# Fitting a minibinder to viral FLICE protein

The binder covers a patch of helices and loops on viral FLICE protein from human herpesvirus 8, where exposed phenylalanines and leucines lie beside histidine and arginine side chains. It is a 68-residue minibinder that meets this surface with two helices and a loop.

Target sequence: MATYEVLCEVARKLGTDDREVVLFLLNVFIPQPTLAQLIGALRALKEEGRLTFPLLAECLFRAGRRDLLRDLLHLDPRFLERHLAGTMSYFSPYQLTVLHVDGELCARDIRSLIFLSKDTIGSRSTPQTFLHWVYCMENLDLLGPTDVDALMSMLRSLSRVDLQRQVQTLMGLHLSGPSHSQHYRHTP

Starting binder: MSKKYTEEEKEEILDEALKNFKELLEALKKKQPVTPREEIDLIKENIQGRFDEDPELAEDLIDILRNR

Every structure and outcome described here is computed, not measured. Each mutant is made from, and compared with, the best design so far, called the baseline.

## N46D

What happens when N46, in the binder's second helix, becomes aspartate?

Prediction: N46D is expected to reduce affinity sharply. Asparagine hydrogen-bonds to the target backbone at H74 and D76, whereas aspartate only grazes D76. Binder E45 gains contacts with target F79 and H83, but the first helix loses some packing. The likely problem is that aspartate lacks the amide's hydrogen-bond donor.

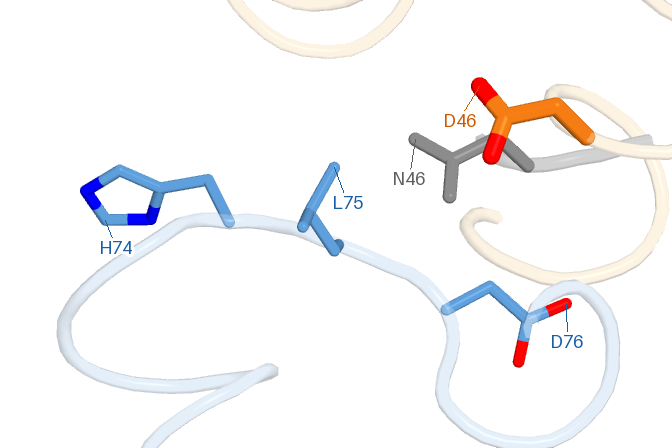
N46D, with the old side chain gray, the new one orange, and target H74, L75 and D76 blue. Throughout, dashed lines are the polar contacts of just the one model drawn; the text follows the consensus of the predictions, so the two can differ.

## E23V

How does valine fare in place of E23 in the binder's first helix?

Prediction: The mutant is inferior by the score. Valine keeps the contact with target F53 and adds P54, but cannot make glutamate's hydrogen bond to the backbone of target M1. Binder L24 also loses target L80. The added packing apparently fails to cover these losses.

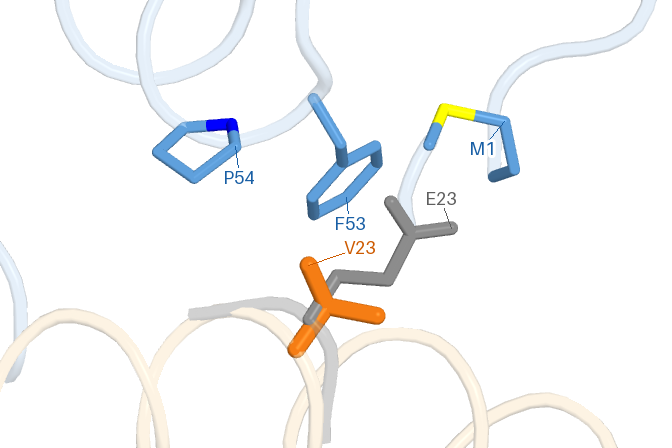
E23V beside target M1, F53 and P54.

## L42V and R50F

What follows from pairing L42V with R50F in the second helix?

Prediction: The pair is predicted to diminish binding greatly. In the baseline, binder L42 skims target F79 and H83, while R50 hydrogen-bonds to target H74 and the R70 backbone and lies against L75. The mutant has no reliable placement, so neither replacement can be singled out.

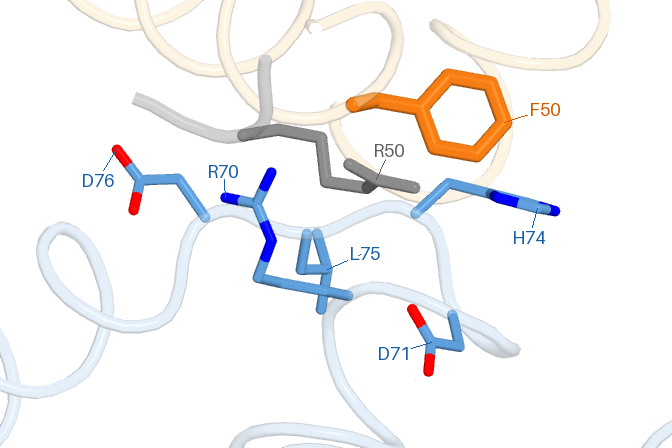
R50F near target R70, H74 and L75.

## E16Q and R50K

Are two conservative replacements, E16Q and R50K, enough to change anything?

Prediction: This mutant is far inferior by the score. Both original residues touch target H74, and without them the binder's position is uncertain. Lysine keeps the charge but may not reproduce arginine's hydrogen bonding, although E16Q could also be responsible.

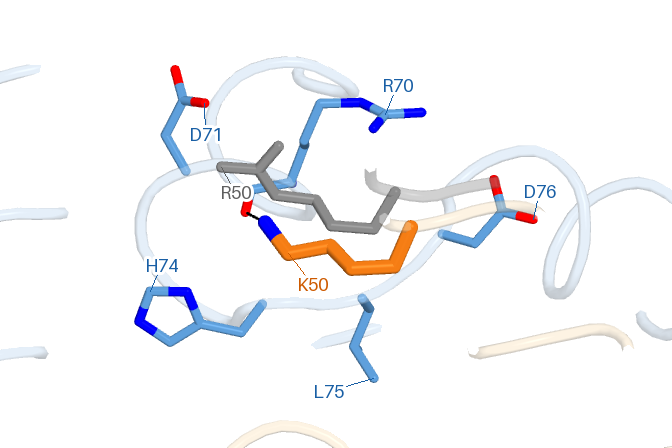
R50K with target R70, H74 and L75.

## L24E

What does glutamate do at binder position 24?

Prediction: A large reduction in affinity is expected from L24E. Leucine sits among target F53, P54, L75, F79, L80 and L84, and the mutant finds no convincing binding arrangement. Burying a carboxylate there would probably strip away its water with no opposite charge to compensate.

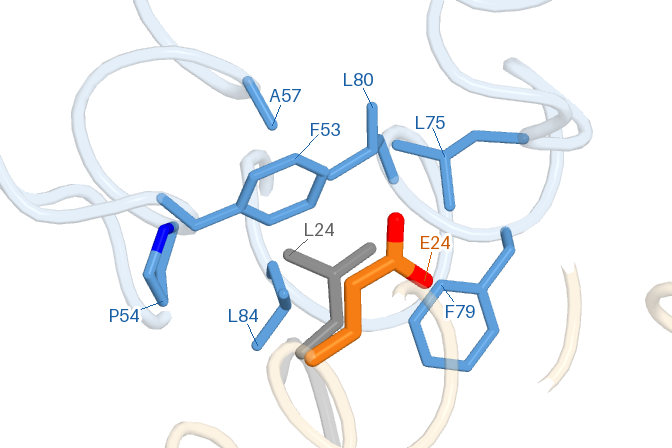
L24E, laid onto the earlier design's pose, among target F53, P54, L75, F79 and L80.

## R50Y and D52Q

How does the binder respond to R50Y together with D52Q in the adjoining loop?

Prediction: The combination is predicted to diminish binding substantially. Tyrosine keeps hydrogen bonds to target H74 and the R70 backbone, but glutamine gives up D52's salt bridges to target R70 and R78. Binder E53 also loses its bridge to target R70, and binder E16 leaves target H74. Lost charge pairing may contribute, as may the bulky ring.

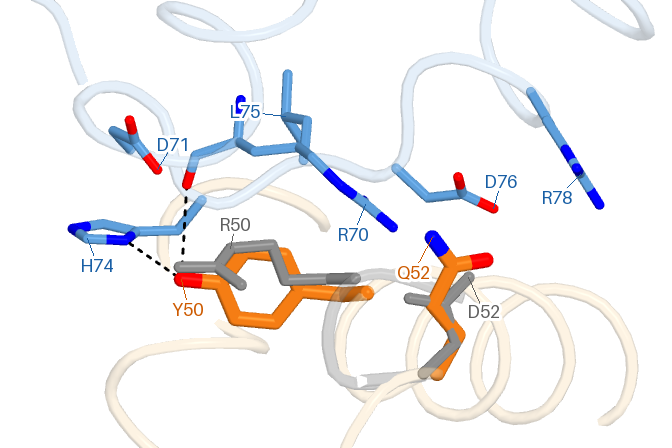
R50Y and D52Q beside target R70, H74 and R78.

## D52R

What if D52R reverses a charge in the binder's loop?

Prediction: By the score, the mutant is far inferior. Aspartate pairs with target R70 and R78, whereas arginine brings a positive charge close to both. The salt bridge from binder E53 and the backbone hydrogen bond from binder R50, both to target R70, also disappear. Repulsion plausibly displaces the loop.

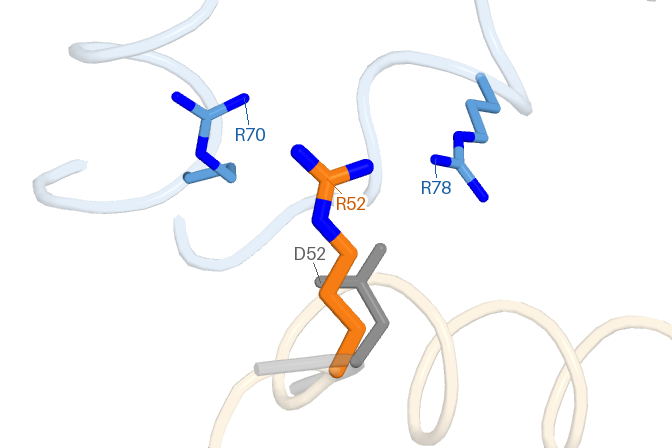
D52R with target R70 and R78.

## N20M

How does methionine compare with N20 in the binder's first helix?

Prediction: N20M is expected to reduce affinity severely. Asparagine rests against target F53 and L73 and hydrogen-bonds to the L73 backbone. Methionine is longer and cannot donate that bond, which may be why the mutant cannot be placed with confidence.

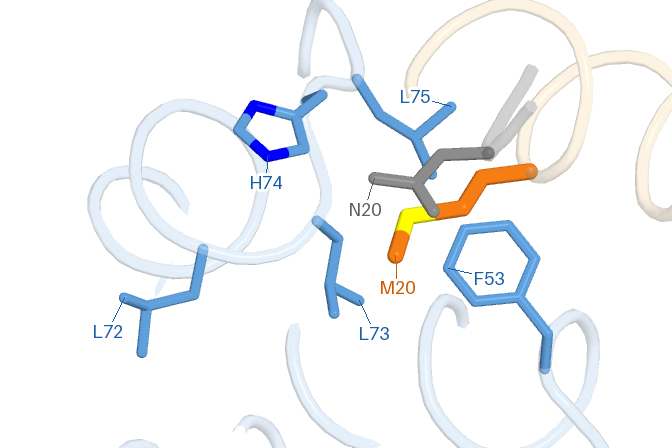
N20M near target F53, L73 and H74.

## R50S

What comes of shortening binder R50 to serine?

Prediction: R50S is predicted to boost binding and becomes the baseline. Serine still touches target H74 and L75, and binder A17 and F51 now reach H74 too. Arginine's hydrogen bonds are lost, as are binder G49's bond to target R70 and both salt bridges of binder D52. Removing a bulky positive group beside target R70 may allow a closer fit that outweighs these losses.

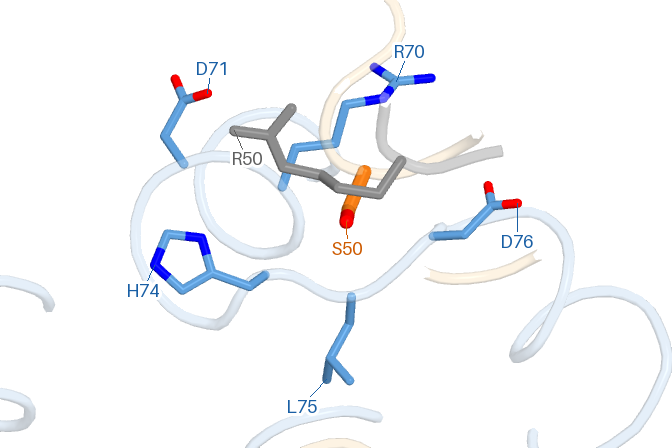
R50S beside target R70, H74 and L75.

## A17Q

With S50 in place, what does glutamine do at position 17 of the binder's first helix?

Prediction: A17Q is far inferior by the score. Alanine and glutamine both lie against target H74, so the contacts do not explain the result. Crowding is one possibility.

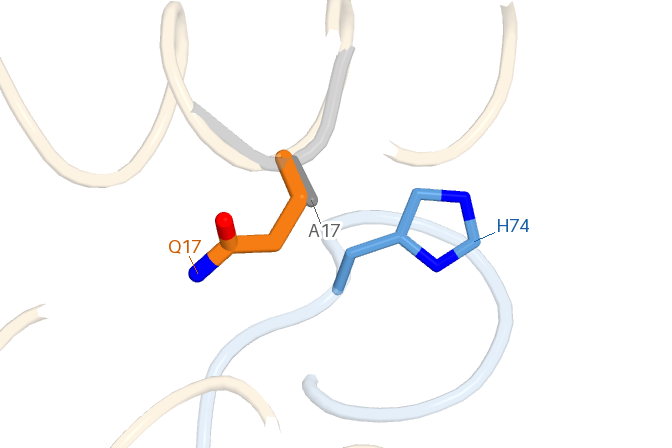
A17Q next to target H74.

## E23Q and A27E

What is the effect of E23Q and A27E, one turn apart on the first helix?

Prediction: Together they are expected to enhance affinity, and both join R50S in the baseline. Q23 keeps the hydrogen bond to the target's M1 backbone and the contact with F53, while adding packing against M1. E27 touches target P54 as alanine does, but also hydrogen-bonds to target Y90. Either replacement, or both, could supply the gain.

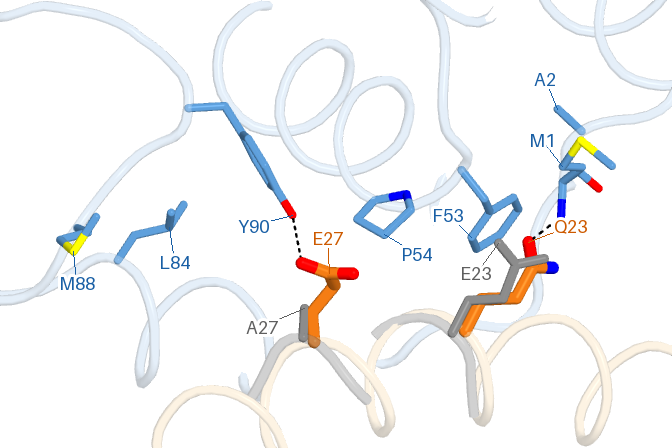
E23Q and A27E with target M1, F53, P54 and Y90.

## A17Q and E45D

How does this baseline take A17Q combined with E45D in the second helix?

Prediction: The pair is predicted to diminish binding. Position 17 still contacts target H74. Binder E45 forms a salt bridge with target R82 in this baseline, but the shorter aspartate loses it and merely brushes target D76. That loss may matter, though A17Q is already unfavorable alone.

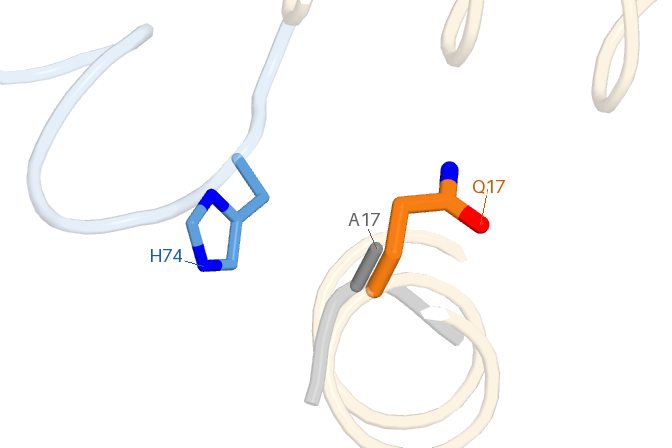
A17Q, from the double mutant, beside target H74.

## N46D

What does N46D do now that the binder carries Q23, E27 and S50?

Prediction: It is inferior by the score, by a smaller margin than before. Aspartate keeps the hydrogen bond to the target backbone at D76 but loses the one at H74. This again suggests a site suited to an amide, which can both donate and accept.

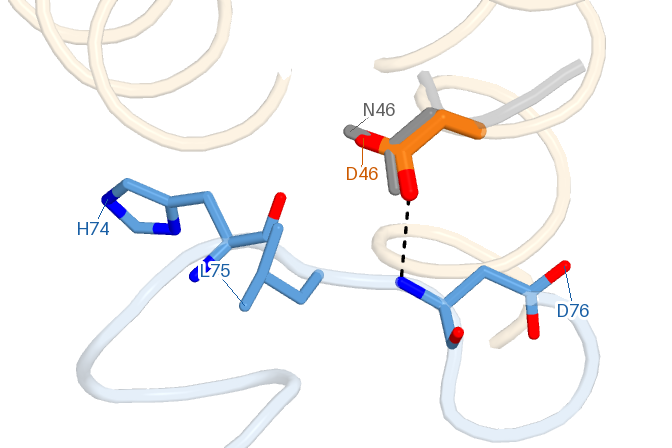
N46D alongside target H74, L75 and D76.

## F51L

Does it matter if F51, at the end of the binder's second helix, becomes leucine?

Prediction: Expected affinity is about unchanged, and the baseline keeps F51. The ring touches target H74, while leucine makes no consistent contact, so this interaction seems to contribute little.

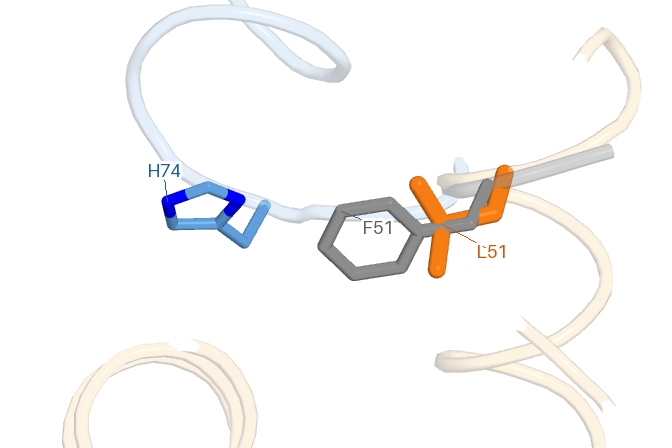
F51L near target H74.

## E45D and S50D

What happens with two aspartates, E45D and S50D, on the second helix?

Prediction: The mutant is expected to reduce affinity greatly. D45 loses the bridge to target R82. D50 gains a hydrogen bond to target H74 but leaves L75, and binder D52 regains its bridge to target R70. The new polar contacts apparently do not compensate, although the cost cannot be divided between the replacements.

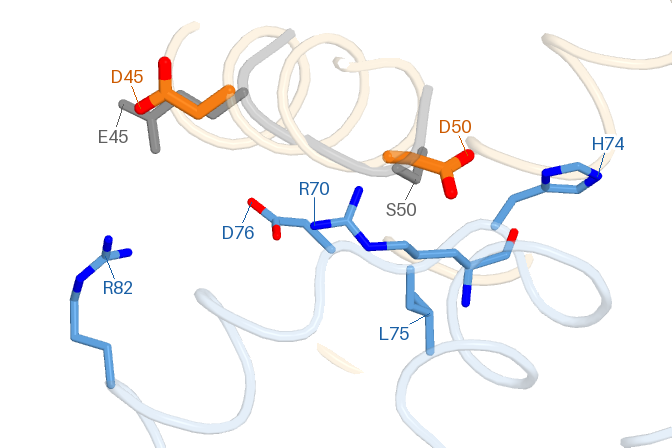
S50D and E45D with target R70, H74, L75 and R82.

## Q23V and D52W

How do the hydrophobic replacements Q23V and D52W perform together?

Prediction: The mutant is roughly level by the score, and the baseline stands. Valine trades the hydrogen bond to target M1 for contact with P54, keeping F53. Tryptophan lies against target R70, which D52 now scarcely reaches. Since valine is unfavorable in E23V, a loss at 23 might be offset by a gain at 52, but no mutant isolates D52W.

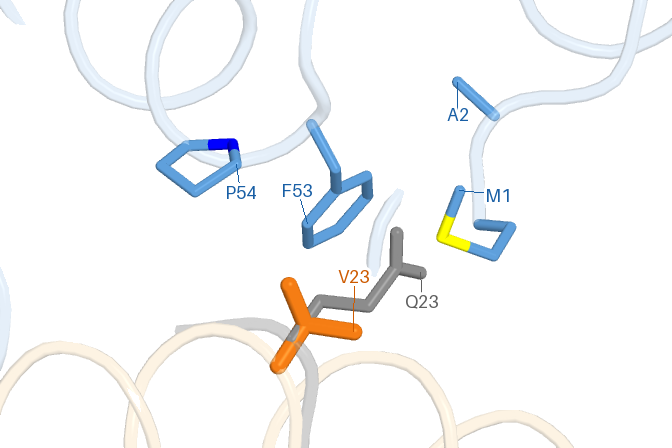
Q23V beside target M1, F53 and P54.

## F21N

What results from putting asparagine in place of F21 in the binder's first helix?

Prediction: F21N is predicted to diminish binding sharply. Phenylalanine nestles against target L75 and F79, whereas asparagine only skims H74 and L75. A small polar group probably leaves this greasy surface poorly covered.

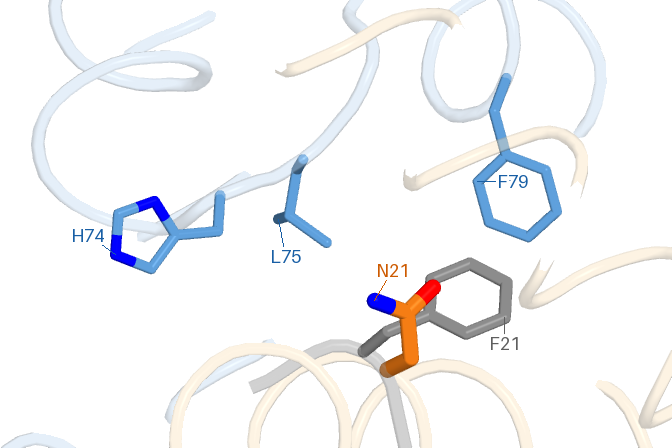
F21N with target H74, L75 and F79.

## The resulting design

The best design carries E23Q, A27E and R50S. It is far superior to the start by the score, and its interface is predicted with confidence.

Final binder: MSKKYTEEEKEEILDEALKNFKQLLEELKKKQPVTPREEIDLIKENIQGSFDEDPELAEDLIDILRNR

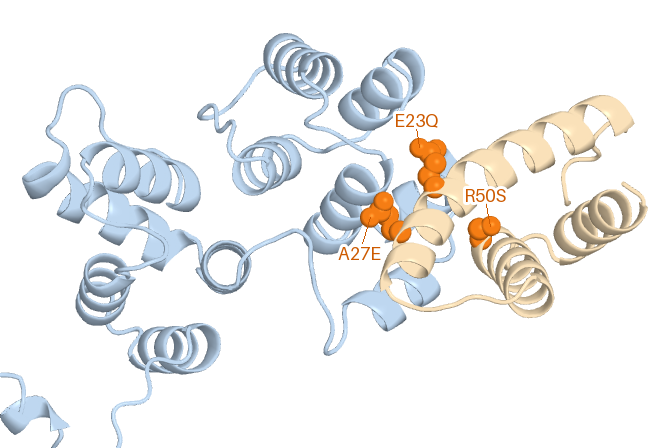
The final complex, with the target pale blue, the binder pale orange, and the side chains from E23Q, A27E and R50S as orange spheres.

## What this target wants from a binder

The predictions favor a hydrophobic center, with binder F21 and L24 covering the target patch around F53, L75 and F79. Beside it, they favor asparagines at binder positions 20 and 46, which hydrogen-bond to the target backbone at L73, H74 and D76. Near target H74, small residues do best: alanine at binder position 17 and serine at 50.

At the edges, the favored design has long polar side chains, with binder Q23, E27 and E45 reaching target M1, Y90 and R82 respectively, though their separate contributions are unresolved. Binder position 51 tolerates leucine, and the salt bridges from 52 appear dispensable once 50 is serine.

The predictions argue against charged or polar groups in the hydrophobic center, replacing the backbone-binding asparagines, enlarging position 17, and putting a positive charge at 52 beside target R70 and R78.